# Antibody Fv design against an Anaerocolumna radical SAM superfamily protein

Target sequence: MFNLVEVSPYHTHLTKVILYAKEKGLKTRISTSGVGLTDQMAQQLKNVRLDYCLLSLNGSKEHIHKLSRSGFDETIKALHILSDAYIPTSINWVANHGNVSDLPKLINLAKSNDVKYISLLSNKKSNSDKALILIMEEL

Starting Fv, with VH and VL each numbered sequentially: VH: EVQLVESGGGLVQPGGSLRLSCAASGFTSSNNKFHWVRQAPGKGLEWVAVVSSNGLRTNYADSVKGRFTISADTSKNTAYLQMNSLRAEDTAVYYCSRPDPLIGPALVYWGQGTLVTVSS VL: DIQMTQSPSSLSASVGDRVTITCRASQDIYNNLAWYQQKPGKAPKLLIYSASRLQSGVPSRFSGSRSGTDFTLTISSLQPEDFATYYCQQYLSSGNIKTFGQGTKVEIK

The two are predicted to dock like this:
């Protein structure tokens, strides 16, 4: 598994790296807030056979997402862009005091955008806590 | 084993309405969309509309915006094209088409087409 | 709006000929281009996606290439079943909007 933590606006270099990793037989995954992602970038990532994208989204609404992250509108746009490019996408959601009760709404948003997985993560502990993963694929 | 079957074409007067259906079978991906592409007699291909399989996201060609409505019924694995205020230039064979999510947005699967004739 | 200009509009060729069809995008679309074959009375069939990748089940005599905004479909040795109309199609546009070229009819000489 080849994992990249943030998508840069220098996507040309990213696509070359993914292509190289795929030529070596690796599955490829990127992680991003989605800010700055365009349809052009997403289509090129699909064309080099990116296997899957992790999108950081901590709330179903701007005011909830803002508790821990900025760029809500851009991240929602990125969710649509990834869906339109047929890039398998999961949402990374990090628990905090203000977003736990929002989780059912986030799940509904994810289903509306063809999301396959939501990774439920804790921000308080090192490796002792594991996120719940909701598998939405095939259902 | 993958199949798309269009239905609902026919003869209709200008200003009339018609509803096309596209029944899908053999598809296993939840991330697949339905497209309508039309072809006027003796002319080239024209993309018309797209709907996500869950029905929530749509888009249209400028030539049909405001007159056509695309929808999907997940329980029936079927897409629909409601065509209102039909004009002579809407006369065409209407194809239903879907991409293969593994390869991307290119249109891989096609039905046989259904003919719509708009004439007085 | 992304426009696709396809040339020639028609051509005549013999079995065994090398056939080249070109398509120009009005702006950079990178590799987001597909080629389709259509025979009379039939639905289109995908030949090439991502500008140069051969779709499953398509004979290896078909190939695609890109130079900037210019795209080429090549049939290395034309066969009787290849007489058809060919379309290019861009898929870069937001919201899954597609644009087709006008088509190229390949006829028996």
């Amino acid at each position: 598994m080849f994992n990249l933590v943030e998508v840069s606006p220098y996507h040309t270099h990213l696509t070359k790296v993914i292509l190289y990793a795929k030529e070596k037989g690796l599955k490829t995954r990127i992680s991003t807030s989605g800010v700055g992602l365009t349809d052009q970038m997403a289509q090129q990532l699909k064309n080099v056979r990116l296997d899957y994208c992790l999108l950081s989204l901590n709330g179903s609404k701007e005011h909830i997402h803002k508790l821990s992250r900025s760029g809500f509108d851009e991240t929602i746009k990125a969710l649509h862009i990834l869906s339109d490019a047929y890039i398998p996408t999961s949402i990374n959601w990090v628990a905090n005091h203000g977003n736990v009760s929002d989780l059912p709404k986030l799940i509904n948003l994810a289903k509306s955008n063809d999301v396959k997985y939501i990774s439920l993560l804790s921000n308080k502990k090192s490796n002792s806590d594991k996120a719940l993963i909701l598998i939405m694929e095939e259902l | 084993e993958v199949q798309l079957v269009e239905s609902g074409g026919g003869l209709v007067q200008p200003g009339g309405s018609l509803r096309l259906s596209c029944a899908a079978s053999g598809f296993t991906s939840s991330n697949n969309k339905f497209h309508w592409v039309r072809q006027a007699p003796g002319k080239g291909l024209e993309w018309v509309a797209v709907v996500s399989s869950n029905g929530l996201r749509t888009n249209y060609a400028d030539s049909v915006k405001g007159r056509f409505t695309i929808s999907a019924d997940t329980s029936k694995n079927t897409a629909y094209l409601q065509m209102n205020s039909l004009r002579a230039e809407d006369t065409a064979v209407y194809y239903c088409s879907r991409p293969d999510p593994l390869i991307g947005p290119a249109l891989v699967y096609w039905g046989q087409g259904t003919l719509v004739t708009v004439s007085s | 709006d992304i426009q696709m200009t396809q040339s020639p509009s028609s051509l005549s060729a013999s079995v065994g000929d090398r056939v080249t069809i070109t398509c120009r995008a009005s702006q950079d679309i990178y590799n987001n281009l597909a080629w389709y074959q259509q025979k009379p009375g039939k639905a289109p069939k995908l030949l090439i996606y991502s500008a140069s990748r051969l779709q499953s089940g398509v004979p290896s005599r078909f190939s695609g290439s890109r130079s900037g905004t210019d795209f080429t479909l090549t049939i290395s040795s034309l066969q009787p079943e290849d007489f058809a109309t060919y379309y290019c199609q861009q898929y870069l546009s937001s919201g899954n909007i597609k644009t087709f070229g006008q088509g190229t009819k390949v006829e028996i000489k």

All structures and binding effects described here are computational predictions, not measurements.

## VH N54D

This CDR-H2 replacement was predicted to destabilize the complex severely. VH N54 had hydrogen-bonded to the backbone of target K111, whereas the mutant could not be placed reliably on the target. Aspartate cannot donate a hydrogen bond as asparagine does, and its charge may have been unwelcome near target D114. The starting design remained the baseline.

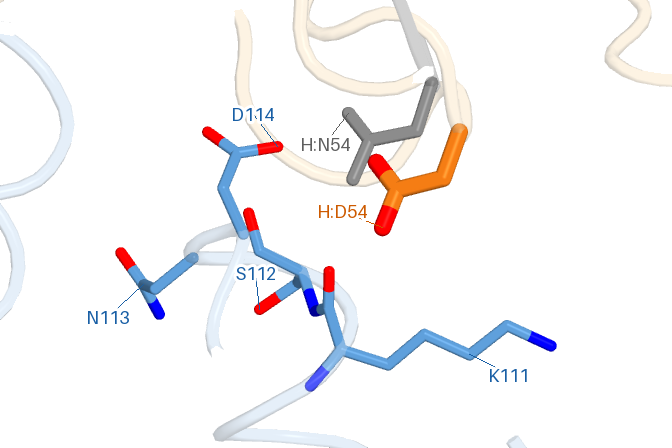
VH N54D near target K111, S112, N113 and D114, with the old side chain gray, the new one orange and target residues blue. Only one of the repeated predictions is pictured each time, with dashes for its possible hydrogen bonds; the text goes by what most predictions agree on, which may be fewer bonds.

## VL N32G

With glycine at this CDR-L1 position, predicted affinity increased, and the mutant became the baseline. VL N32 had rested against Q43 in a target helix, while the glycine hydrogen-bonded to Q43 through its backbone. Removing the side chain probably let the loop approach more closely. The hydrogen bond from VH N54 to target K111 disappeared, so it was evidently dispensable, and one between VL S94 and target D39 was also lost.

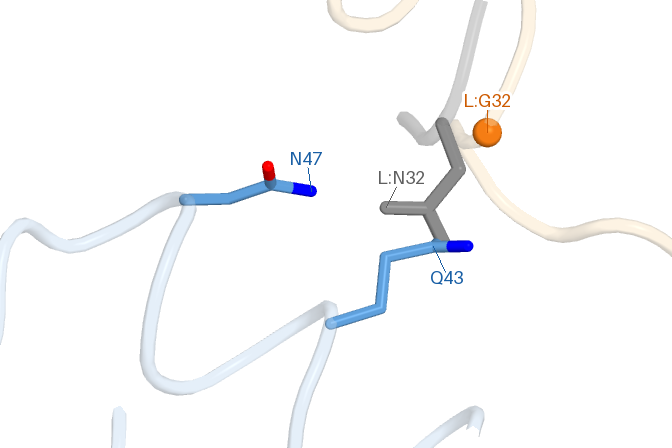
VL N32G with target Q43 and N47.

## VL S93K

Lysine at this CDR-L3 position ranked far worse than the baseline and was dropped. Like the serine, it only grazed target D39, forming no salt bridge. Elsewhere, VH K33 lost its hydrogen bond to the target S83 backbone, and VL L92 came away from target Q40. The longer side chain may have disturbed the loop, but the local contacts did not explain so large an effect.

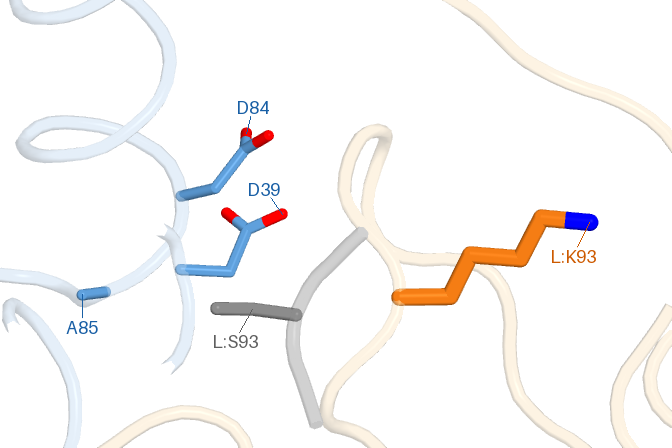
VL S93K with target D39, D84 and A85.

## VH G104E and VL S50Q, R53N, S94R

Together, these replacements were predicted to weaken binding greatly, and the baseline stood. In CDR-L2, VL Q50 exchanged the serine's hydrogen bond to target N47 for bonds with K46 and R49. VL R53N removed a positive charge near target R49, but also a bond to the N47 backbone. In CDR-L3, VL R94 lost a backbone bond to target D39, while VH E104 in CDR-H3 stayed as peripheral as the glycine. The Fv shifted, and no single replacement could be blamed.

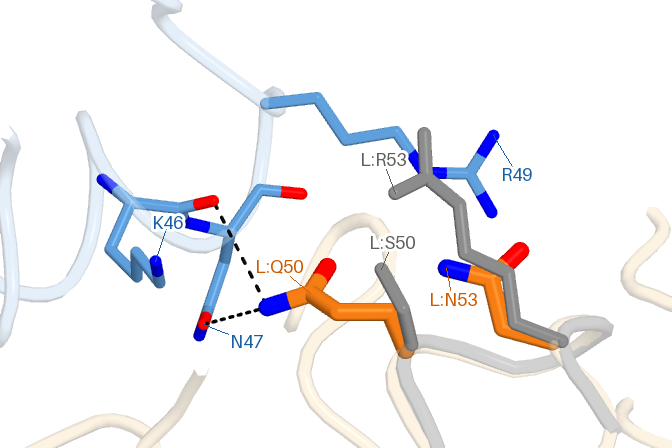
VL S50Q and R53N with target K46, N47 and R49, the old binder laid onto the new pose.

## VH L102K

This CDR-H3 mutant ranked worse and was not kept. The leucine had brushed target K46, whereas the lysine found no lasting partner. The Fv moved, with VH K33 switching its hydrogen bond from the backbone of target S83 to that of D84, and VH L56 leaving target S112. Repulsion from K46 may have contributed to the shift.

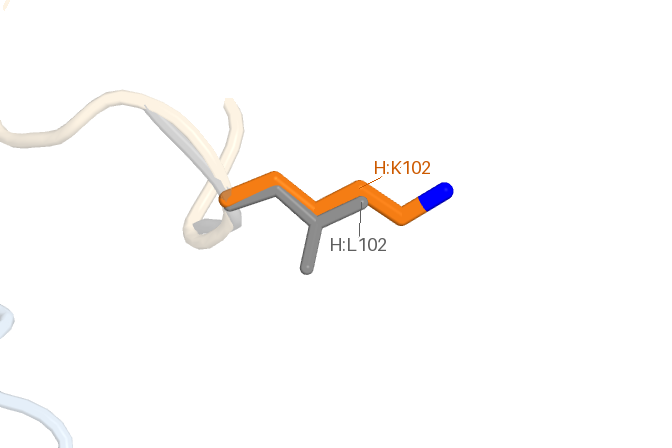
VH L102K, with the old binder laid onto the new pose and no target residue close enough to draw.

## VH P99G, P105G and VL I29L, S94E

Predicted affinity was essentially unchanged by this combination, so the baseline was retained. Both CDR-H3 prolines had lain against target Y86, and the glycines gave up that packing. In the shifted pose, VL L29 in CDR-L1 gained a backbone hydrogen bond to target N47. VL E94 bonded to the backbone of target D39 and Q40, although this put its charge close to that of D39. Gains and losses may have cancelled.

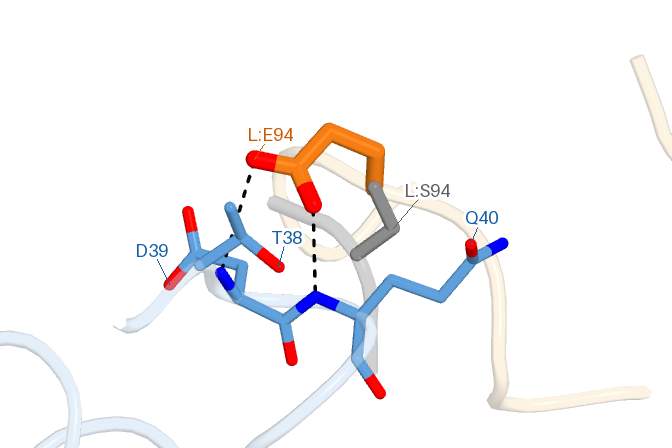
VL S94E with target T38, D39 and Q40, the old binder laid onto the new pose.

## VH K33H, P101R, L102K and VL R53N

This set was predicted to stabilize the complex and became the new baseline. In CDR-H1, VH H33 gave up the lysine's salt bridge to target D84 and its bond to S83, but hydrogen-bonded to and nestled against both D84 and Y86. In CDR-H3, VH R101 lost the proline's backbone bond to target K46 and stayed against Y86. It also reached the S83 backbone and formed a salt bridge with D114, a good match for a long, positive side chain.

VH K102 had no stable contact, and VL N53 again removed the charge near target R49. As the Fv repositioned, VH N31 gained hydrogen bonds to target D84 and D114. The denser polar network plausibly drove the gain, although no replacement could be credited individually.

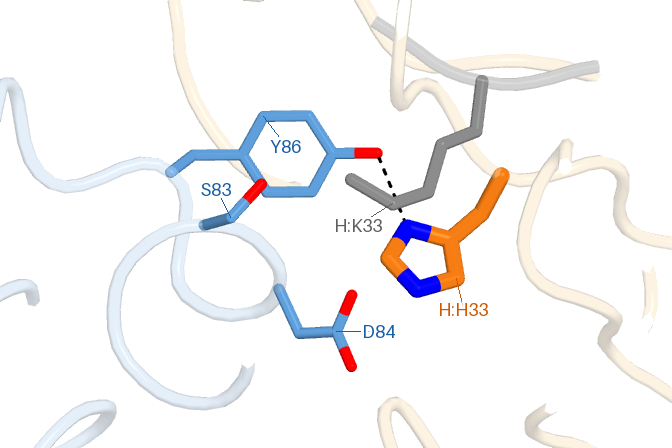
VH K33H with target S83, D84 and Y86.

## VH S30R, G104F and VL Y30F, G95K

The mutant carrying these replacements ranked far worse and was discarded. Its placement was too uncertain to assign contacts. In the baseline, VH S30 in CDR-H1 had hydrogen-bonded to target D114, and VL Y30 in CDR-L1 had lain across target Q44, N47 and V48. The glycines in CDR-H3 and CDR-L3 had hardly met the target, but large side chains there may have crowded the interface or restricted the loops.

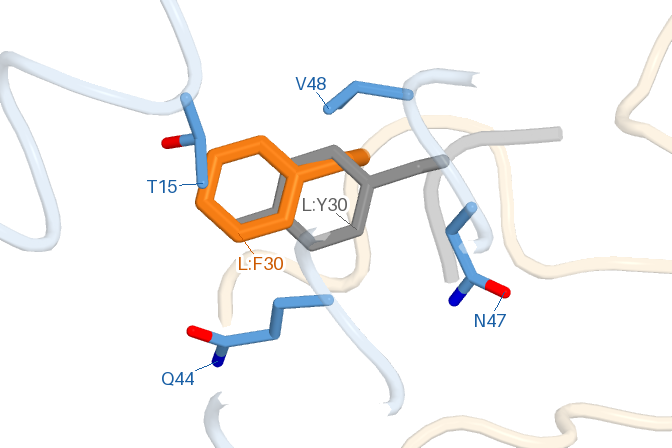
VL Y30F with target T15, Q44, N47 and V48.

## VH P99G

On its own, this CDR-H3 replacement was predicted to weaken binding, so the proline stayed. Its ring had sat against target Y86, which glycine scarcely reached. VH H33 also lost a hydrogen bond to Y86 while gaining one to the target D84 backbone, and VL N96 lost its bond to that backbone. Proline probably supplied both a surface for the aromatic ring and useful loop rigidity.

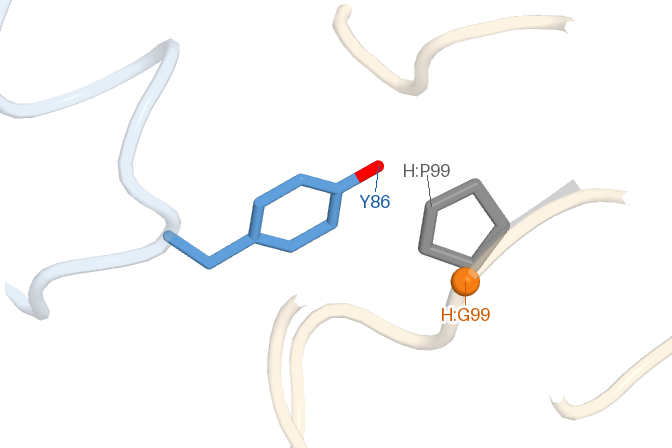
VH P99G with target Y86.

## VH S30K, R101W, I103R and VL N53D

Predicted affinity decreased with these replacements, and none was carried forward. VH W101 spread over target S83, Y86, I87, P88 and D114, but offered D114 a hydrogen bond in place of the salt bridge. VH K30 lost the serine's bond to D114, and VH R103 in CDR-H3 engaged nothing consistently. VL D53 did form a salt bridge with target R49. Meanwhile, VH N31 lost its bonds to target S83, D84 and D114, suggesting that the added contacts did not make up for the disrupted polar network.

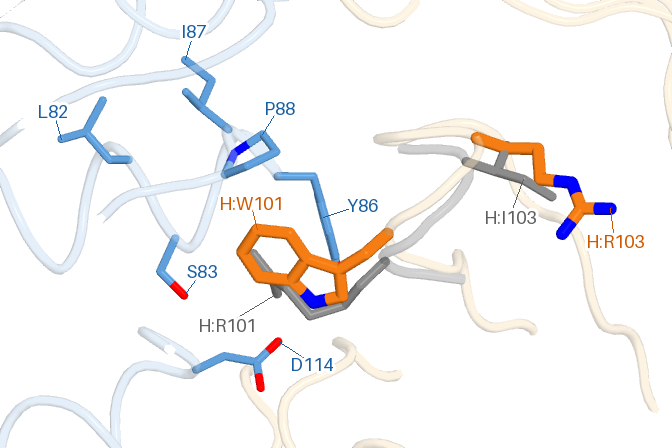
VH R101W and I103R with target L82, S83, Y86, I87, P88 and D114.

## VH R57H, P105Y and VL Y91L, G95R

This combination was predicted to be highly damaging and left the baseline in place. In CDR-H2, VH H57 reduced a salt bridge with target D84 to a hydrogen bond. VH Y105 made broader contact than the proline, adding target Q43 and A85. In CDR-L3, VL L91 lost the tyrosine's packing against target N47 and its backbone bonds to Q43 and N47, while VL R95 found no partner. VL I29 and VL Y30 also let go of N47, so a loosened hold on that helix was one likely cause.

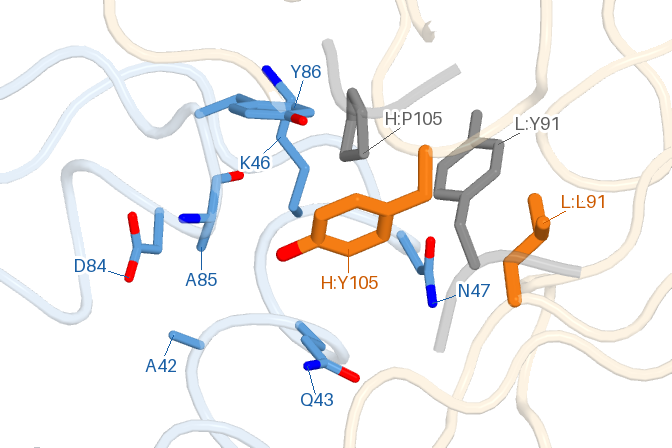
VH P105Y and VL Y91L with target A42, Q43, K46, N47, D84, A85 and Y86.

## VH P99Y and VL Y30W, S50D, L92G

These replacements were predicted to destabilize the complex strongly and were rejected. No dependable binding orientation emerged. Previously, VH P99 had contacted target Y86, VL Y30 and VL L92 had covered the helix around target Q44, and VL S50 had hydrogen-bonded to target R49. The larger rings may not have fitted, and any attraction between the new aspartate and R49 did not rescue the mutant.

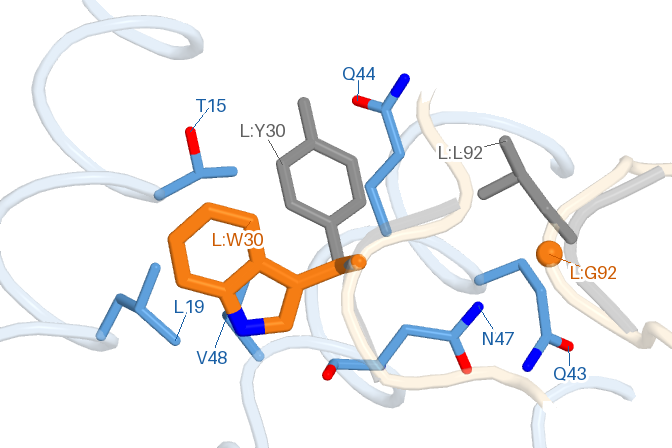
VL Y30W and L92G with target T15, L19, Q43, Q44, N47 and V48, the mutant laid onto the earlier design's pose.

## VL N31M

Methionine at this CDR-L1 position was predicted to be tolerated, with no gain to warrant changing the baseline. It kept the backbone-to-backbone hydrogen bond with target N47 and the contact with R49. The asparagine's side-chain bond to N47 was exchanged for hydrophobic contact with target L19, apparently an even trade.

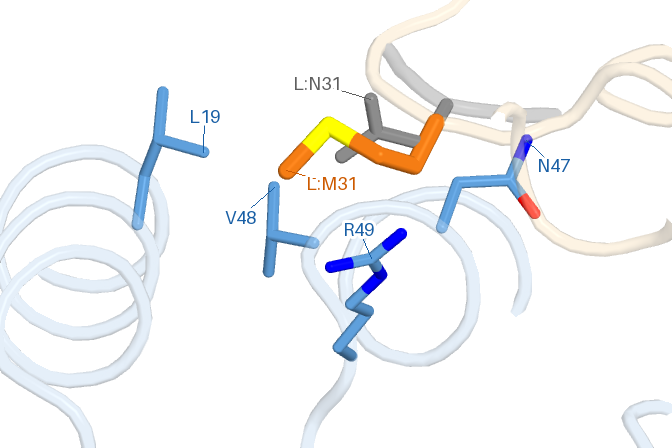
VL N31M with target L19, N47, V48 and R49.

## VH R101D

Reversing this CDR-H3 charge lowered predicted affinity sharply, so arginine was retained. The aspartate still touched target Y86 and made a backbone bond to K46, but the salt bridge to D114 and the bond to S83 were gone. The Fv shifted, and VH N31 lost its bonds to target S83, D84 and D114. This suggested that arginine anchored the pose at an acidic patch poorly suited to aspartate.

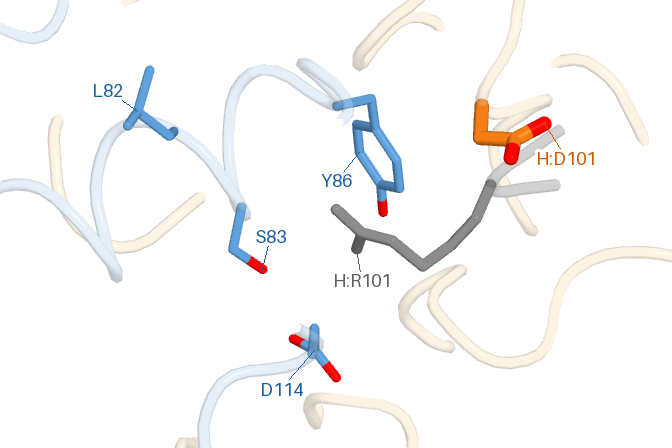
VH R101D with target L82, S83, Y86 and D114.

## VL L92G

This CDR-L3 mutant ranked about level with the baseline and was not adopted. The leucine had leaned on target Q43 and Q44, whereas glycine made only glancing contact, and VL I29 lost its backbone bond to target N47. These contacts therefore seemed to contribute little, and VL L92G alone was unlikely to explain the earlier combination that included it.

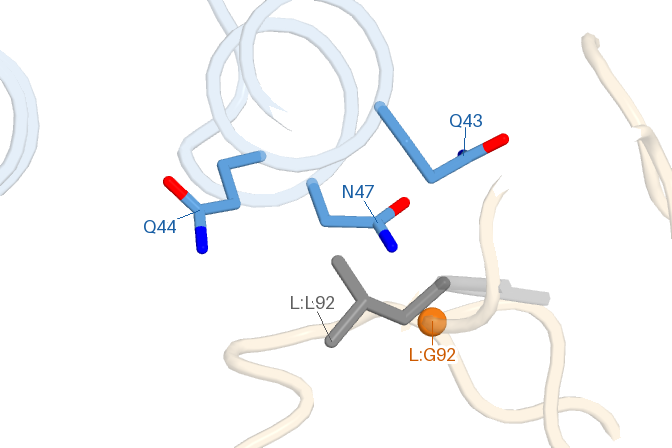
VL L92G with target Q43, Q44 and N47.

## VH S29L

Leucine at this CDR-H1 position left predicted affinity much the same, and the baseline was kept. Both side chains only skirted target D114. Nearby, VH N31 traded bonds to target S83 and D84 for one to the S112 backbone, and VH N32 lost its bond to target Y86. VL G95 gained a backbone bond to target D39. The rearrangements seemed to balance out.

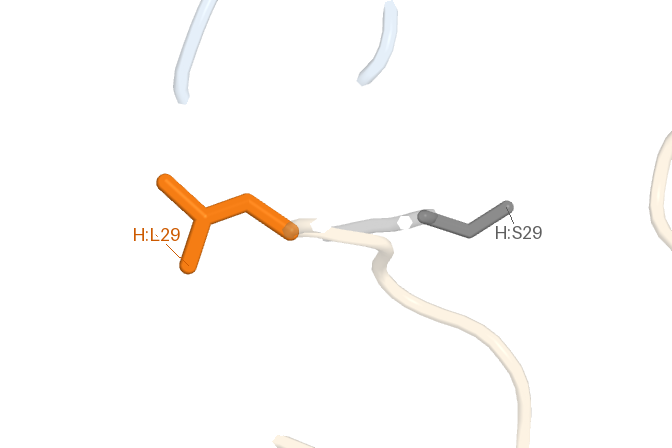
VH S29L, with the old binder laid onto the new pose and no target residue close enough to draw.

## VH N32V, I103Y, P105Y and VL Y30H

Combined, these replacements ranked far worse and were not carried forward. In CDR-H1, VH V32 could not keep the asparagine's hydrogen bond to target Y86. Both CDR-H3 tyrosines made backbone bonds to target Q43, and VH Y105 left the proline's site at K46 and Y86 for D39, Q43, D84 and A85. VL H30 contacted target Q40 instead of Q44, N47 and V48. The bulkier CDR-H3 may have pushed the Fv into this different pose, which also cost VH N31 its bonds to target D84 and D114.

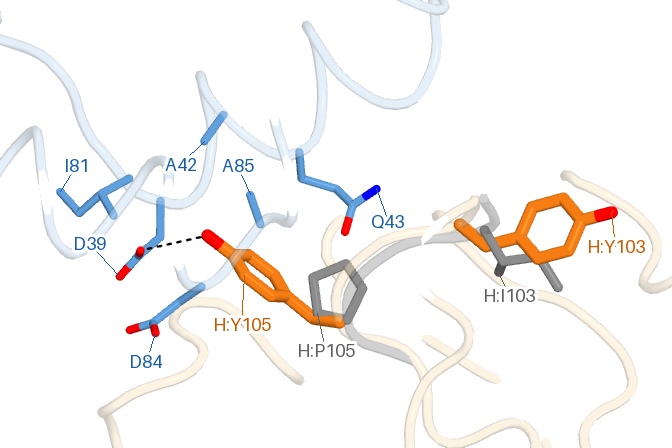
VH P105Y and I103Y with target D39, A42, Q43, I81, D84 and A85, the old binder laid onto the new pose.

## Final design

The best design combined VL N32G with VH K33H, P101R, L102K and VL R53N. It ranked far better than the starting Fv, and its interface was predicted with confidence.

Final sequence: VH: EVQLVESGGGLVQPGGSLRLSCAASGFTSSNNHFHWVRQAPGKGLEWVAVVSSNGLRTNYADSVKGRFTISADTSKNTAYLQMNSLRAEDTAVYYCSRPDRKIGPALVYWGQGTLVTVSS VL: DIQMTQSPSSLSASVGDRVTITCRASQDIYNGLAWYQQKPGKAPKLLIYSASNLQSGVPSRFSGSRSGTDFTLTISSLQPEDFATYYCQQYLSSGNIKTFGQGTKVEIK

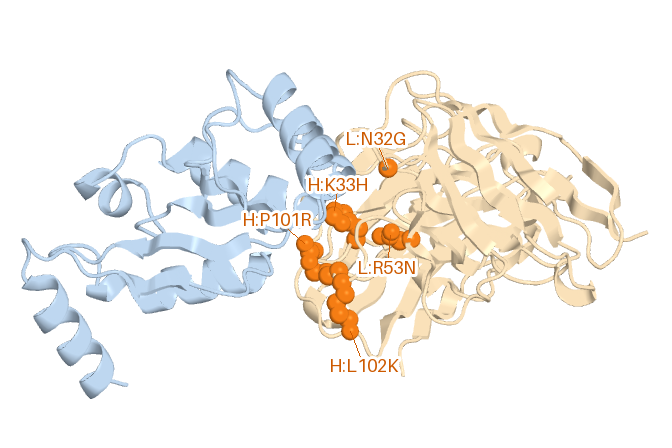
The final complex, with the target pale blue, the binder pale orange and side chains that differ from the start as orange spheres.

## What the predictions favor

At target S83, D84, Y86 and D114, the predictions favored positive charge and compact hydrogen-bonding side chains. Arginine at VH 101 paired with D114 and proline at VH 99 supported Y86, and both were backed by single replacements. VH S30, N31, N32, H33, R57 and P105 completed this patch, although their individual contributions were not isolated.

Along target Q43 to R49, the predictions favored close backbone approach, with glycine at VL 32. Tyrosines at VL 30 and 91 covered the helix, and serines at VL 50 and 52 hydrogen-bonded to R49. VL 31, VL 92 and VH 29 each tolerated a quite different side chain.

The replacements to avoid were aspartate at VH 54 or 101, glycine at VH 99 and lysine at VL 93. Lysine at VH 102 was unfavorable alone, despite its presence in the final design. Combinations that put new aromatic rings into CDR-H3 all ranked worse, even when they added contacts.